Interviewer: The target is a MarR family transcriptional regulator from Streptomyces, possibly just one domain of it.

Its sequence is: MDERARASVHGWVLAADVLAMKQQVRRLADRGLVEIAGREDRAELSAWEGTVVLWAARLSPAGHDLLLYARTRPRPGTAVDEPDAGRRLVKLLPSQMAALRLFLGLAGRLRVPVAAGLAEQARTARSDRGARRWLLYLTPEQMESVAYGFWLHRMTGSAMEANHFARDYGITHHPAPHRAPPASRQTSPREQP

The starting design, a 63-residue minibinder, is: MSRAEDRYLNIVTFLEEKIKETREKIAEAEANGGDEDEIFDLKQYLFTLLKFFSGYKRAYRRQ

Here is the predicted structure of the unmutated complex.
Amino acid sequence: MDERARASVHGWVLAADVLAMKQQVRRLADRGLVEIAGREDRAELSAWEGTVVLWAARLSPAGHDLLLYARTRPRPGTAVDEPDAGRRLVKLLPSQMAALRLFLGLAGRLRVPVAAGLAEQARTARSDRGARRWLLYLTPEQMESVAYGFWLHRMTGSAMEANHFARDYGITHHPAPHRAPPASRQTSPREQP
Amino acid sequence: MSRAEDRYLNIVTFLEEKIKETREKIAEAEANGGDEDEIFDLKQYLFTLLKFFSGYKRAYRRQ
Repeated sequence: MDERARASVHGWVLAADVLAMKQQVRRLADRGLVEIAGREDRAELSAWEGTVVLWAARLSPAGHDLLLYARTRPRPGTAVDEPDAGRRLVKLLPSQMAALRLFLGLAGRLRVPVAAGLAEQARTARSDRGARRWLLYLTPEQMESVAYGFWLHRMTGSAMEANHFARDYGITHHPAPHRAPPASRQTSPREQP
Repeated sequence: MSRAEDRYLNIVTFLEEKIKETREKIAEAEANGGDEDEIFDLKQYLFTLLKFFSGYKRAYRRQ
């Protein structure tokens, strides 16, 4: 039985099937693209497999979305998110608005949900004529969703949209490290199923 | 048809429809003396769609 058949049943790739790629899987997990199975997931997988599962991984929702955009590797973001109590005026360049429109057009095919109301804001946005800017009034959640779309857009070979957004608004999508501790670092014999 | 082929065709169909729609909007705006800033924005979107479409087809062919 190959790893692809098992993955189609429970969605995880097991250590026996990815040993040679362990370093690459770890790097992807650090970039938020892969999830590494935590203790609870490994216990369930061990019961399902009928043997002890010491390590497993799968694509995160962001990893799946990135493959849809499937190009070069994204660069990690470095900007600090700013908390915001309400809507901010956000001015987008024409290239940023184009990237946002593509992101919203693909929304039904992405696994990470687009922030509520963002499509409406983009559809009703007004143009600031002489400045060639689009004017949107975005909540913090909507701004984070925009940053995510621009982060995905880096896969097309264009980082300008994300970089300008980070410069102007201090918001960059940071691919969060996998939430669960890395399974290979925290294995405990007493906690195996 | 495999599920991977179904997903590919779904996305390609979406992109082809949006490219066609955007080209038609540009042509209509140019023919009717439309706003130059609107035409510029439509062309930016068209460029973005075309770039993504080309990359998406290339990535699929490598599988």

Where does it sit?

Designer: Its two helices lie against a largely helical site, where the target's Pro94, Ala98, Leu102 and Leu106 offer nonpolar surface alongside Arg101, Arg109, Arg129, Arg132 and Trp134. All structures and binding effects here come from computation, not measurement.

Interviewer: Binder Phe14, in the first helix, rests against target Gly105, Leu106 and Arg109. In the model, does phenylalanine 14 to isoleucine tighten or loosen the complex?

Designer: It loosens the modelled complex greatly, and the starting design remains the current lead. The mutant cannot be placed reliably. A shorter, branched side chain probably cannot cover the surface the ring does.

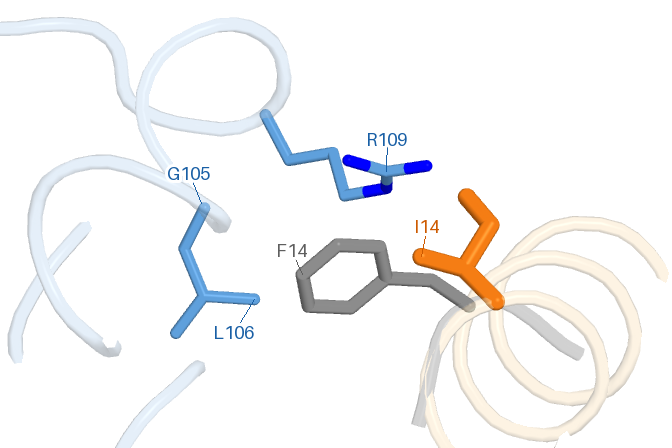
Phenylalanine 14 to isoleucine is overlaid on the earlier pose, with the old side chain gray, the new one orange, and target Gly105, Leu106 and Arg109 blue. Each close-up shows one of several predicted models, with close polar atoms joined by dashes; some don't hold up in repeat predictions, and the text doesn't count them.

Interviewer: In the binder's second helix, Asp37 forms a salt bridge with target Arg132, Phe40 meets target Pro94 and Arg132, and Tyr56 grazes target Leu68. Do aspartate 37 to tryptophan, phenylalanine 40 to histidine and tyrosine 56 to phenylalanine make binding less effective?

Designer: No, more effective by prediction, and all three carry forward. Trp37 lies against target Ser127, Arg132 and Trp134, His40 keeps target Pro94, and Phe56 meets target Leu68 and Arg71. Binder Asp41 also pairs with target Arg101. Broader packing may outweigh the lost salt bridge, though no mutation is isolated.

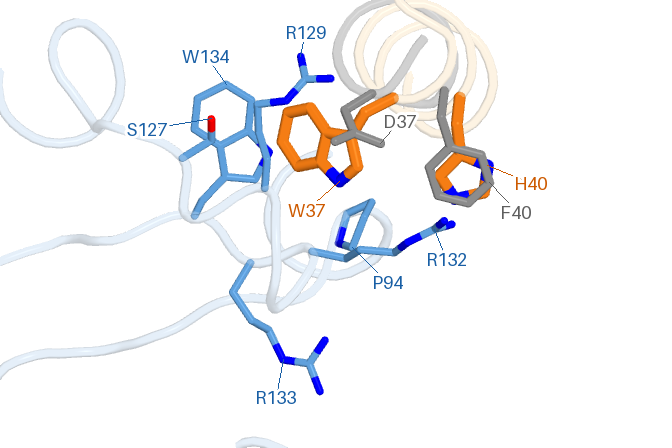
Aspartate 37 to tryptophan and phenylalanine 40 to histidine appear with target Pro94, Ser127, Arg132 and Trp134.

Interviewer: Next come tyrosine 45 to phenylalanine, phenylalanine 56 to asparagine and alanine 59 to phenylalanine. Tyr45 touches target Ala98 and Arg101, Phe56 target Leu68 and Arg71, and Ala59 that same arginine. Is this mutant stronger or weaker than the current lead?

Designer: Weaker, as predicted here, so it is dropped. Phe45 adds target Leu102 and Phe59 finds target Ala70, but Asn56 only skims target Leu68, and binder Lys51 loses its hydrogen bond to target Thr156's backbone. Those losses may outweigh the additions.

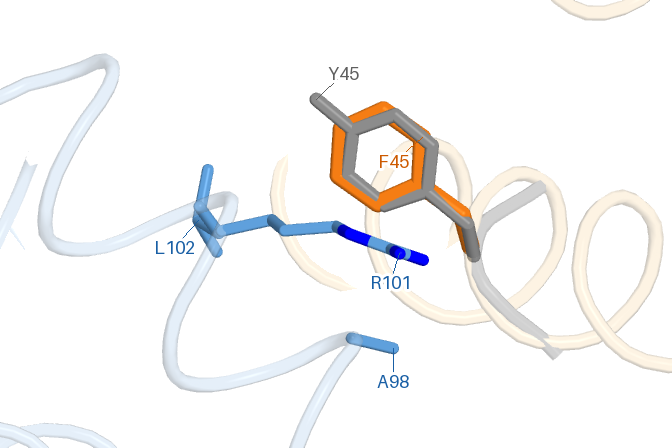
Tyrosine 45 to phenylalanine appears with target Ala98, Arg101 and Leu102.

Interviewer: Binder Arg58 and Arg62 make no lasting target contact. Are arginine 58 to lysine and arginine 62 to asparagine a gain or a loss, in your view?

Designer: Seemingly neither; predicted binding is a wash, and they are not kept. The replacements also stay clear of the target, which may explain it, although binder Phe56 loses target Arg71.

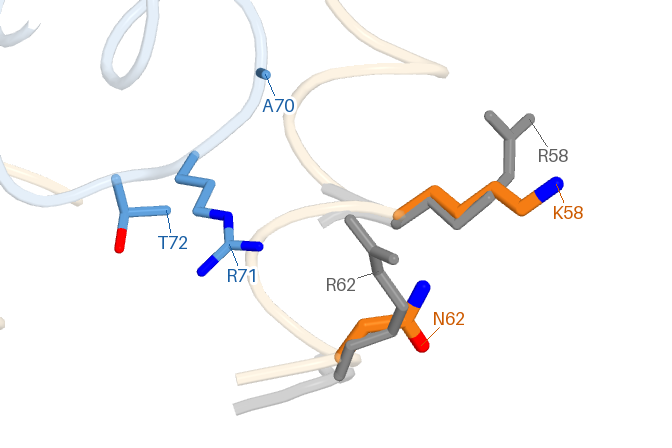
Arginine 58 to lysine and arginine 62 to asparagine appear with target Ala70, Arg71 and Thr72.

Interviewer: Binder Phe14 covers target Gly105, Leu106 and Arg109, while Asp41 pairs with target Arg101 and hydrogen-bonds to target Trp134. Do phenylalanine 14 to tryptophan and aspartate 41 to asparagine tighten or loosen the complex?

Designer: They tighten the modelled complex, and both join the current lead. Trp14 keeps the old contacts and reaches target Leu102. Asn41 holds target Trp134 but gives up the salt bridge. Binder Glu36 pairs with target Arg132, while target Arg71 loses its packing with binder Phe56 and Ala59 and lies near binder Arg58. The larger ring plausibly helps, but its share cannot be separated.

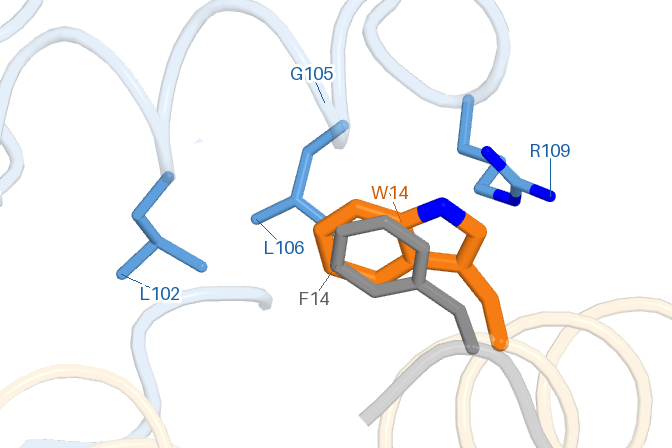
Phenylalanine 14 to tryptophan appears with target Leu102, Gly105, Leu106 and Arg109.

Interviewer: Binder His40 touches target Pro94, and Tyr45 target Ala98 and Arg101. Do histidine 40 to tyrosine and tyrosine 45 to arginine make the binder less effective?

Designer: No, equally effective in the prediction; neither is kept. Tyr40 retains target Pro94. Arg45 puts positive charge beside target Arg101, and binder Glu36 loses its salt bridge. The contacts do not explain why this costs nothing overall.

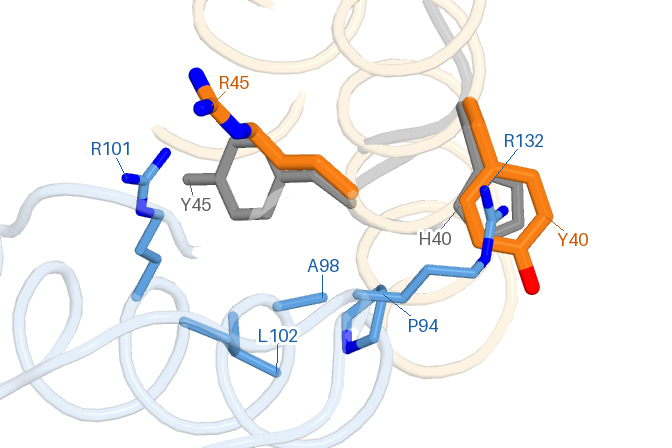
Histidine 40 to tyrosine and tyrosine 45 to arginine appear with target Pro94, Ala98 and Arg101.

Interviewer: Binder Lys51 now just brushes target Thr156, Gly157 and Ser158. Is the lysine 51 to arginine mutant stronger or weaker?

Designer: Neither; it is predicted about on par, so lysine stays. Arg51 hydrogen-bonds to the backbone of target Thr156 and Gly157, but those bonds may merely replace bonds to water.

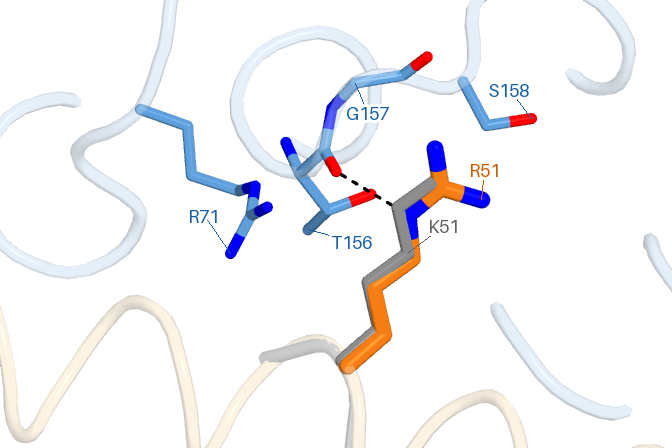
Lysine 51 to arginine appears with target Thr156, Gly157 and Ser158.

Interviewer: Binder Thr48 sits on target Ala98 and Leu102, and Ala59 grazes target Ala70. Are threonine 48 to phenylalanine and alanine 59 to glycine a gain or a loss?

Designer: Seemingly a wash in the model, so neither stays. Phe48 spreads across target Ser95, Ala98, Ala99, His153 and Glu161, while Gly59 has no stable contact. Glycine's poor helix propensity, or binder Arg7 nearing target Arg111, might offset the added packing.

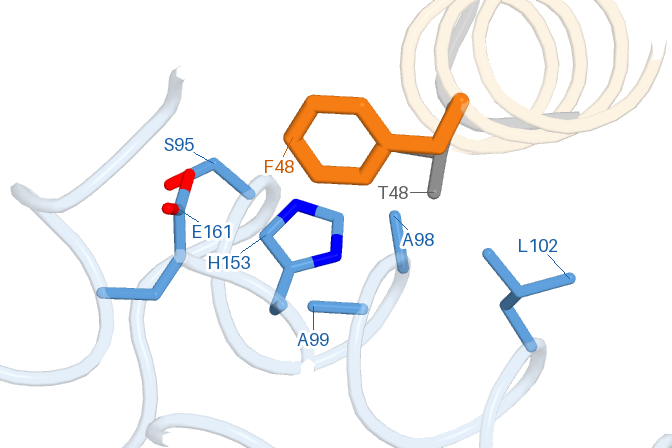
Threonine 48 to phenylalanine appears with target Ser95, Ala98, Ala99, His153 and Glu161.

Interviewer: Asp35, in the binder's loop, pairs with target Arg129, and Phe56 leans on target Leu68. Do aspartate 35 to glutamine and phenylalanine 56 to isoleucine tighten or loosen the complex?

Designer: Neither; modelled binding is about unchanged, and the current lead stands. Gln35 hydrogen-bonds to target Arg129, perhaps substituting for the salt bridge, and Ile56 hardly reaches target Leu68.

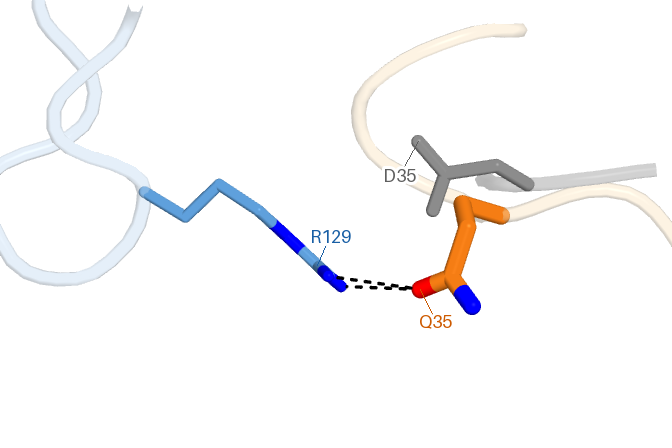
Aspartate 35 to glutamine appears with target Arg129.

Interviewer: Binder Ala59 only skims target Ala70. Does alanine 59 to isoleucine make binding less effective?

Designer: No, it is predicted to be more effective, and it carries forward. Ile59 meets target Met155, a nonpolar pairing that probably helps. The binder also seems to shift: Asn10 and Ile11 gain packing against target Arg109 and Leu110, while Phe52 and Phe56 leave target Tyr69 and Leu68. The benefit may therefore extend beyond one contact.

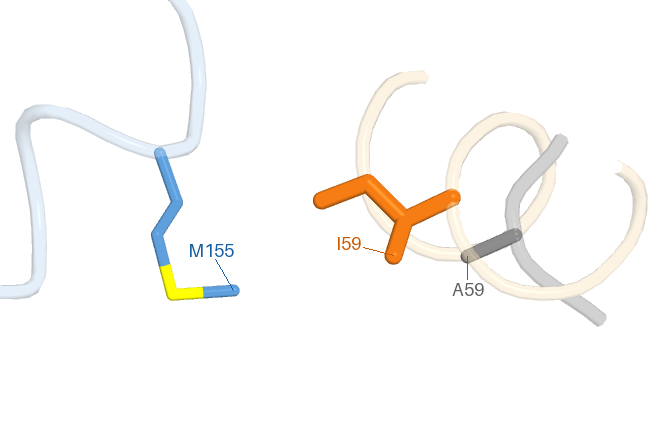
Alanine 59 to isoleucine appears with target Met155, the old binder overlaid on the new pose.

Interviewer: Binder Arg7 lies against target Arg109, near the like-charged Arg111, and Leu49 grazes target Leu102. With arginine 7 to methionine and leucine 49 to methionine, is the mutant stronger or weaker?

Designer: Neither, about level by prediction, and it is set aside. Met7 only brushes target Arg109 and Leu110, and Met49 target Leu102. Lost packing may cancel any relief from repulsion.

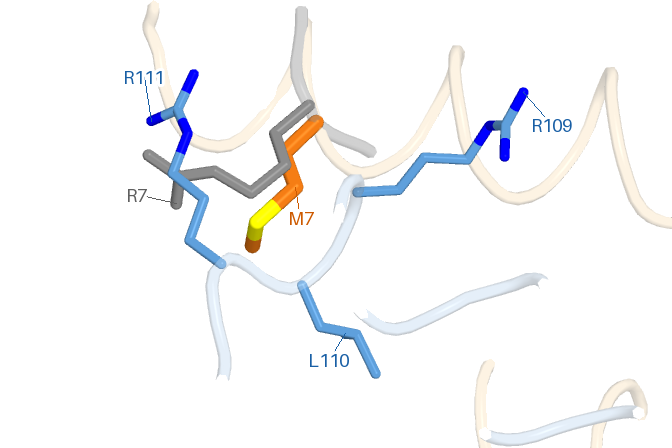
Arginine 7 to methionine appears with target Arg109, Leu110 and Arg111.

Interviewer: Binder Lys43 lightly touches target Pro61, as Leu49 does target Leu102. Is lysine 43 to arginine with leucine 49 to methionine a gain or a loss?

Designer: Seemingly neither for computed binding, so the current lead holds. Both contacts remain glancing, and such conservative swaps probably bury little new surface.

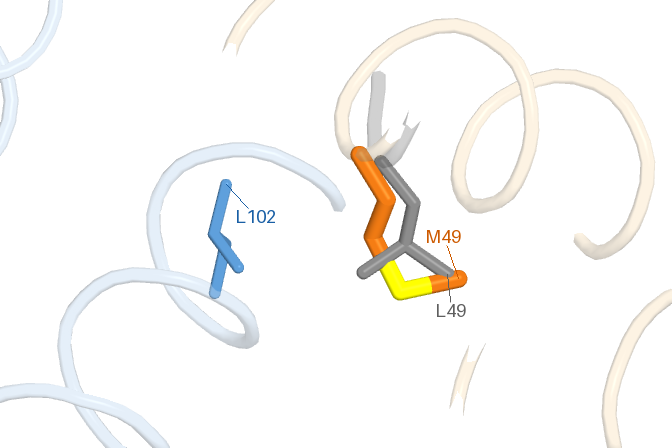
Leucine 49 to methionine appears with target Leu102.

Interviewer: Binder Phe47 covers target Gly32, Ser60 and Pro61, and Ile59 meets target Met155. Do phenylalanine 47 to asparagine and isoleucine 59 to methionine tighten or loosen the complex?

Designer: Neither; the modelled complex is about as tight, and they are not adopted. Asn47 loses contact, while Met59 settles on target Thr156. This suggests that the ring at 47 is dispensable, unless methionine compensates.

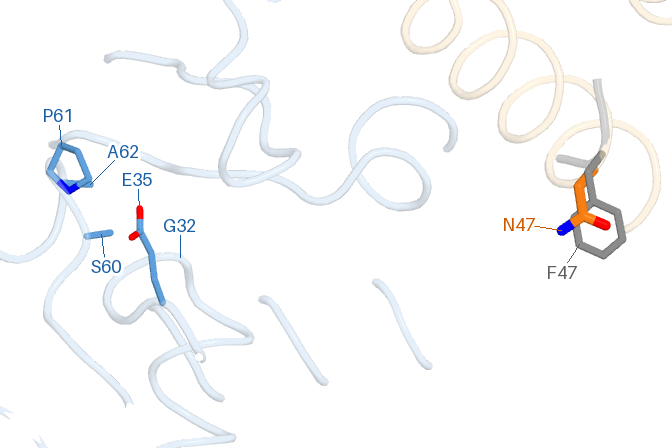
Phenylalanine 47 to asparagine appears with target Gly32, Ser60 and Pro61.

Interviewer: Binder Arg3 has no regular partner, and Leu49 still grazes target Leu102. Do arginine 3 to glutamate and leucine 49 to alanine make the binder less effective?

Designer: No, more effective in the model, and both enter the current lead. Glu3 forms a salt bridge with target Arg111. Ala49 and binder Tyr45 nestle against target Leu102, binder Leu15 gains target Leu106, and binder Thr48 gains target Ala99, though binder His40 loses a hydrogen bond to target Asp65. Matching charge and a closer fit around the small alanine could each contribute.

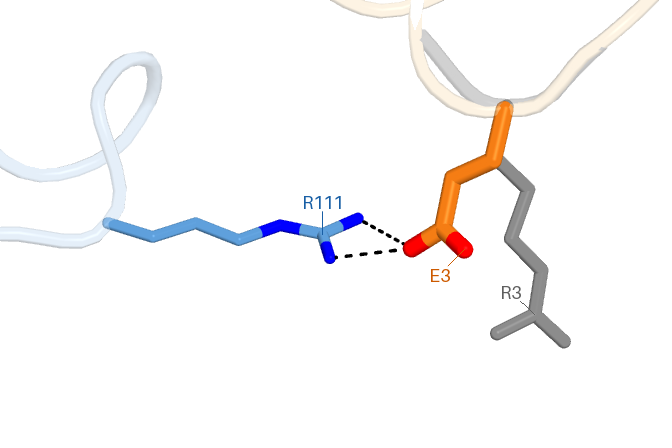
Arginine 3 to glutamate appears with target Arg111, the old binder overlaid on the new pose.

Interviewer: Binder Phe56 now skims target Leu110 and Thr156. Is the phenylalanine 56 to tryptophan mutant stronger or weaker?

Designer: Weaker by prediction, so phenylalanine stays. Trp56 presses against target Leu110 and Met155, and neighbours gain contacts, but binder Ala49 loses target Leu102 and binder Ile59 moves from target Thr156 to Met155. The bulkier ring may disturb the fit along the helix.

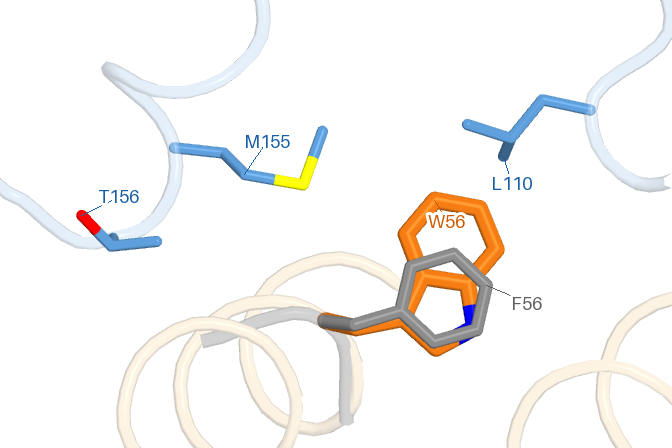
Phenylalanine 56 to tryptophan appears with target Leu110, Met155 and Thr156.

Interviewer: Take leucine 15 to methionine, phenylalanine 56 to tryptophan and arginine 58 to isoleucine. Leu15 touches target Leu106, Phe56 skims target Leu110 and Thr156, and Arg58 now hydrogen-bonds to that threonine's backbone. A gain or a loss?

Designer: Seemingly a loss in predicted binding, and none is kept. Met15 adds target Leu102, but Trp56 hardly reaches target Leu110 and Ile58 loses contact. The missing hydrogen bond may matter, though the tryptophan, unfavorable alone, could suffice.

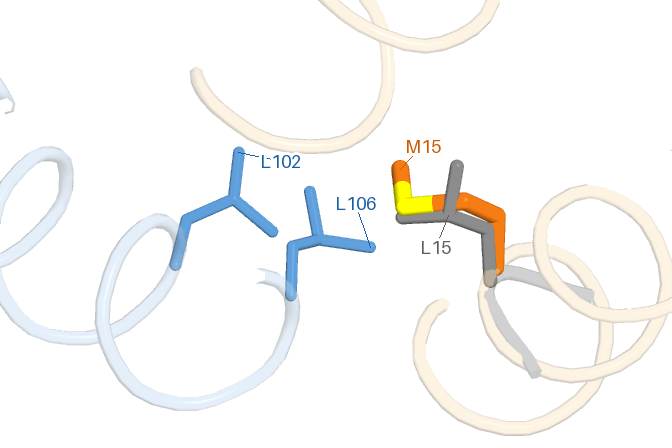
Leucine 15 to methionine appears with target Leu102 and Leu106.

Interviewer: Binder Glu30 has no lasting contact, while Phe52 touches target Leu102, Leu106, His153 and Thr156. Do glutamate 30 to glutamine and phenylalanine 52 to methionine tighten or loosen the complex?

Designer: Neither; modelled binding is about the same, and the current lead stays. Gln30 remains unengaged, and Met52 keeps target Leu102 and His153. Other contacts come and go, and gains such as binder Ile11 reaching target Leu106 may compensate.

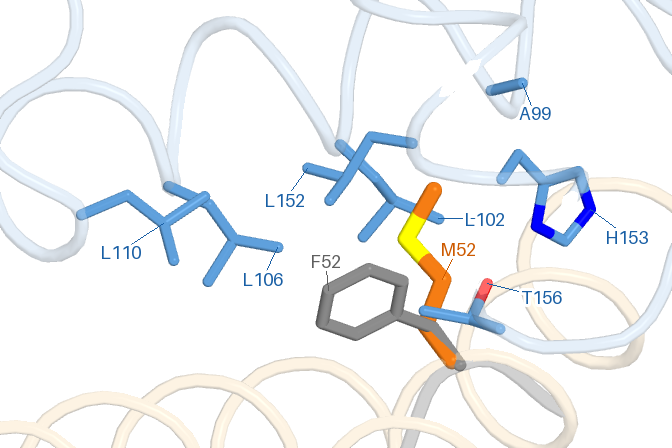
Phenylalanine 52 to methionine appears with target Leu102, Leu106, His153 and Thr156.

Interviewer: Which design is best overall?

Designer: The one carrying Glu3, Trp14, Trp37, His40, Asn41, Ala49, Phe56 and Ile59. It is predicted to bind far better than the start, with a confidently modelled interface.

Its sequence is: MSEAEDRYLNIVTWLEEKIKETREKIAEAEANGGDEWEIHNLKQYLFTALKFFSGFKRIYRRQ

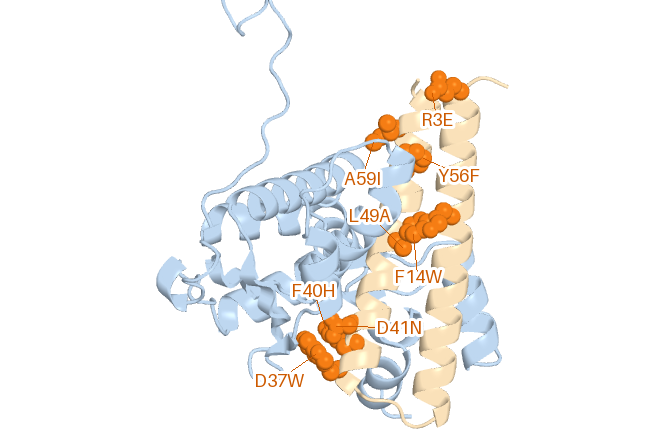
The whole final complex shows the target in pale blue and the binder in pale orange, with side chains that differ from the start as orange spheres.

Interviewer: What does this target want from a binder?

Designer: The predictions favor a broad aromatic at binder position 14, over target Leu102, Gly105, Leu106 and Arg109, and a medium nonpolar side chain such as isoleucine at 59, near target Met155 and Thr156. Single mutations show that both positions matter.

As parts of combinations, they favor tryptophan at 37 and a hydrogen-bonding residue at 41, both beside target Trp134, an acid at 3 facing target Arg111, and a small residue at 49. Binder positions 45, 48 and 52 cover the patch around target Ala98 and Leu102, with some latitude in side chain.

They argue against isoleucine at 14 and tryptophan at 56. Extra contacts alone, as with arginine at 51, need not improve predicted binding, so judge each mutation by how the whole interface fits afterward.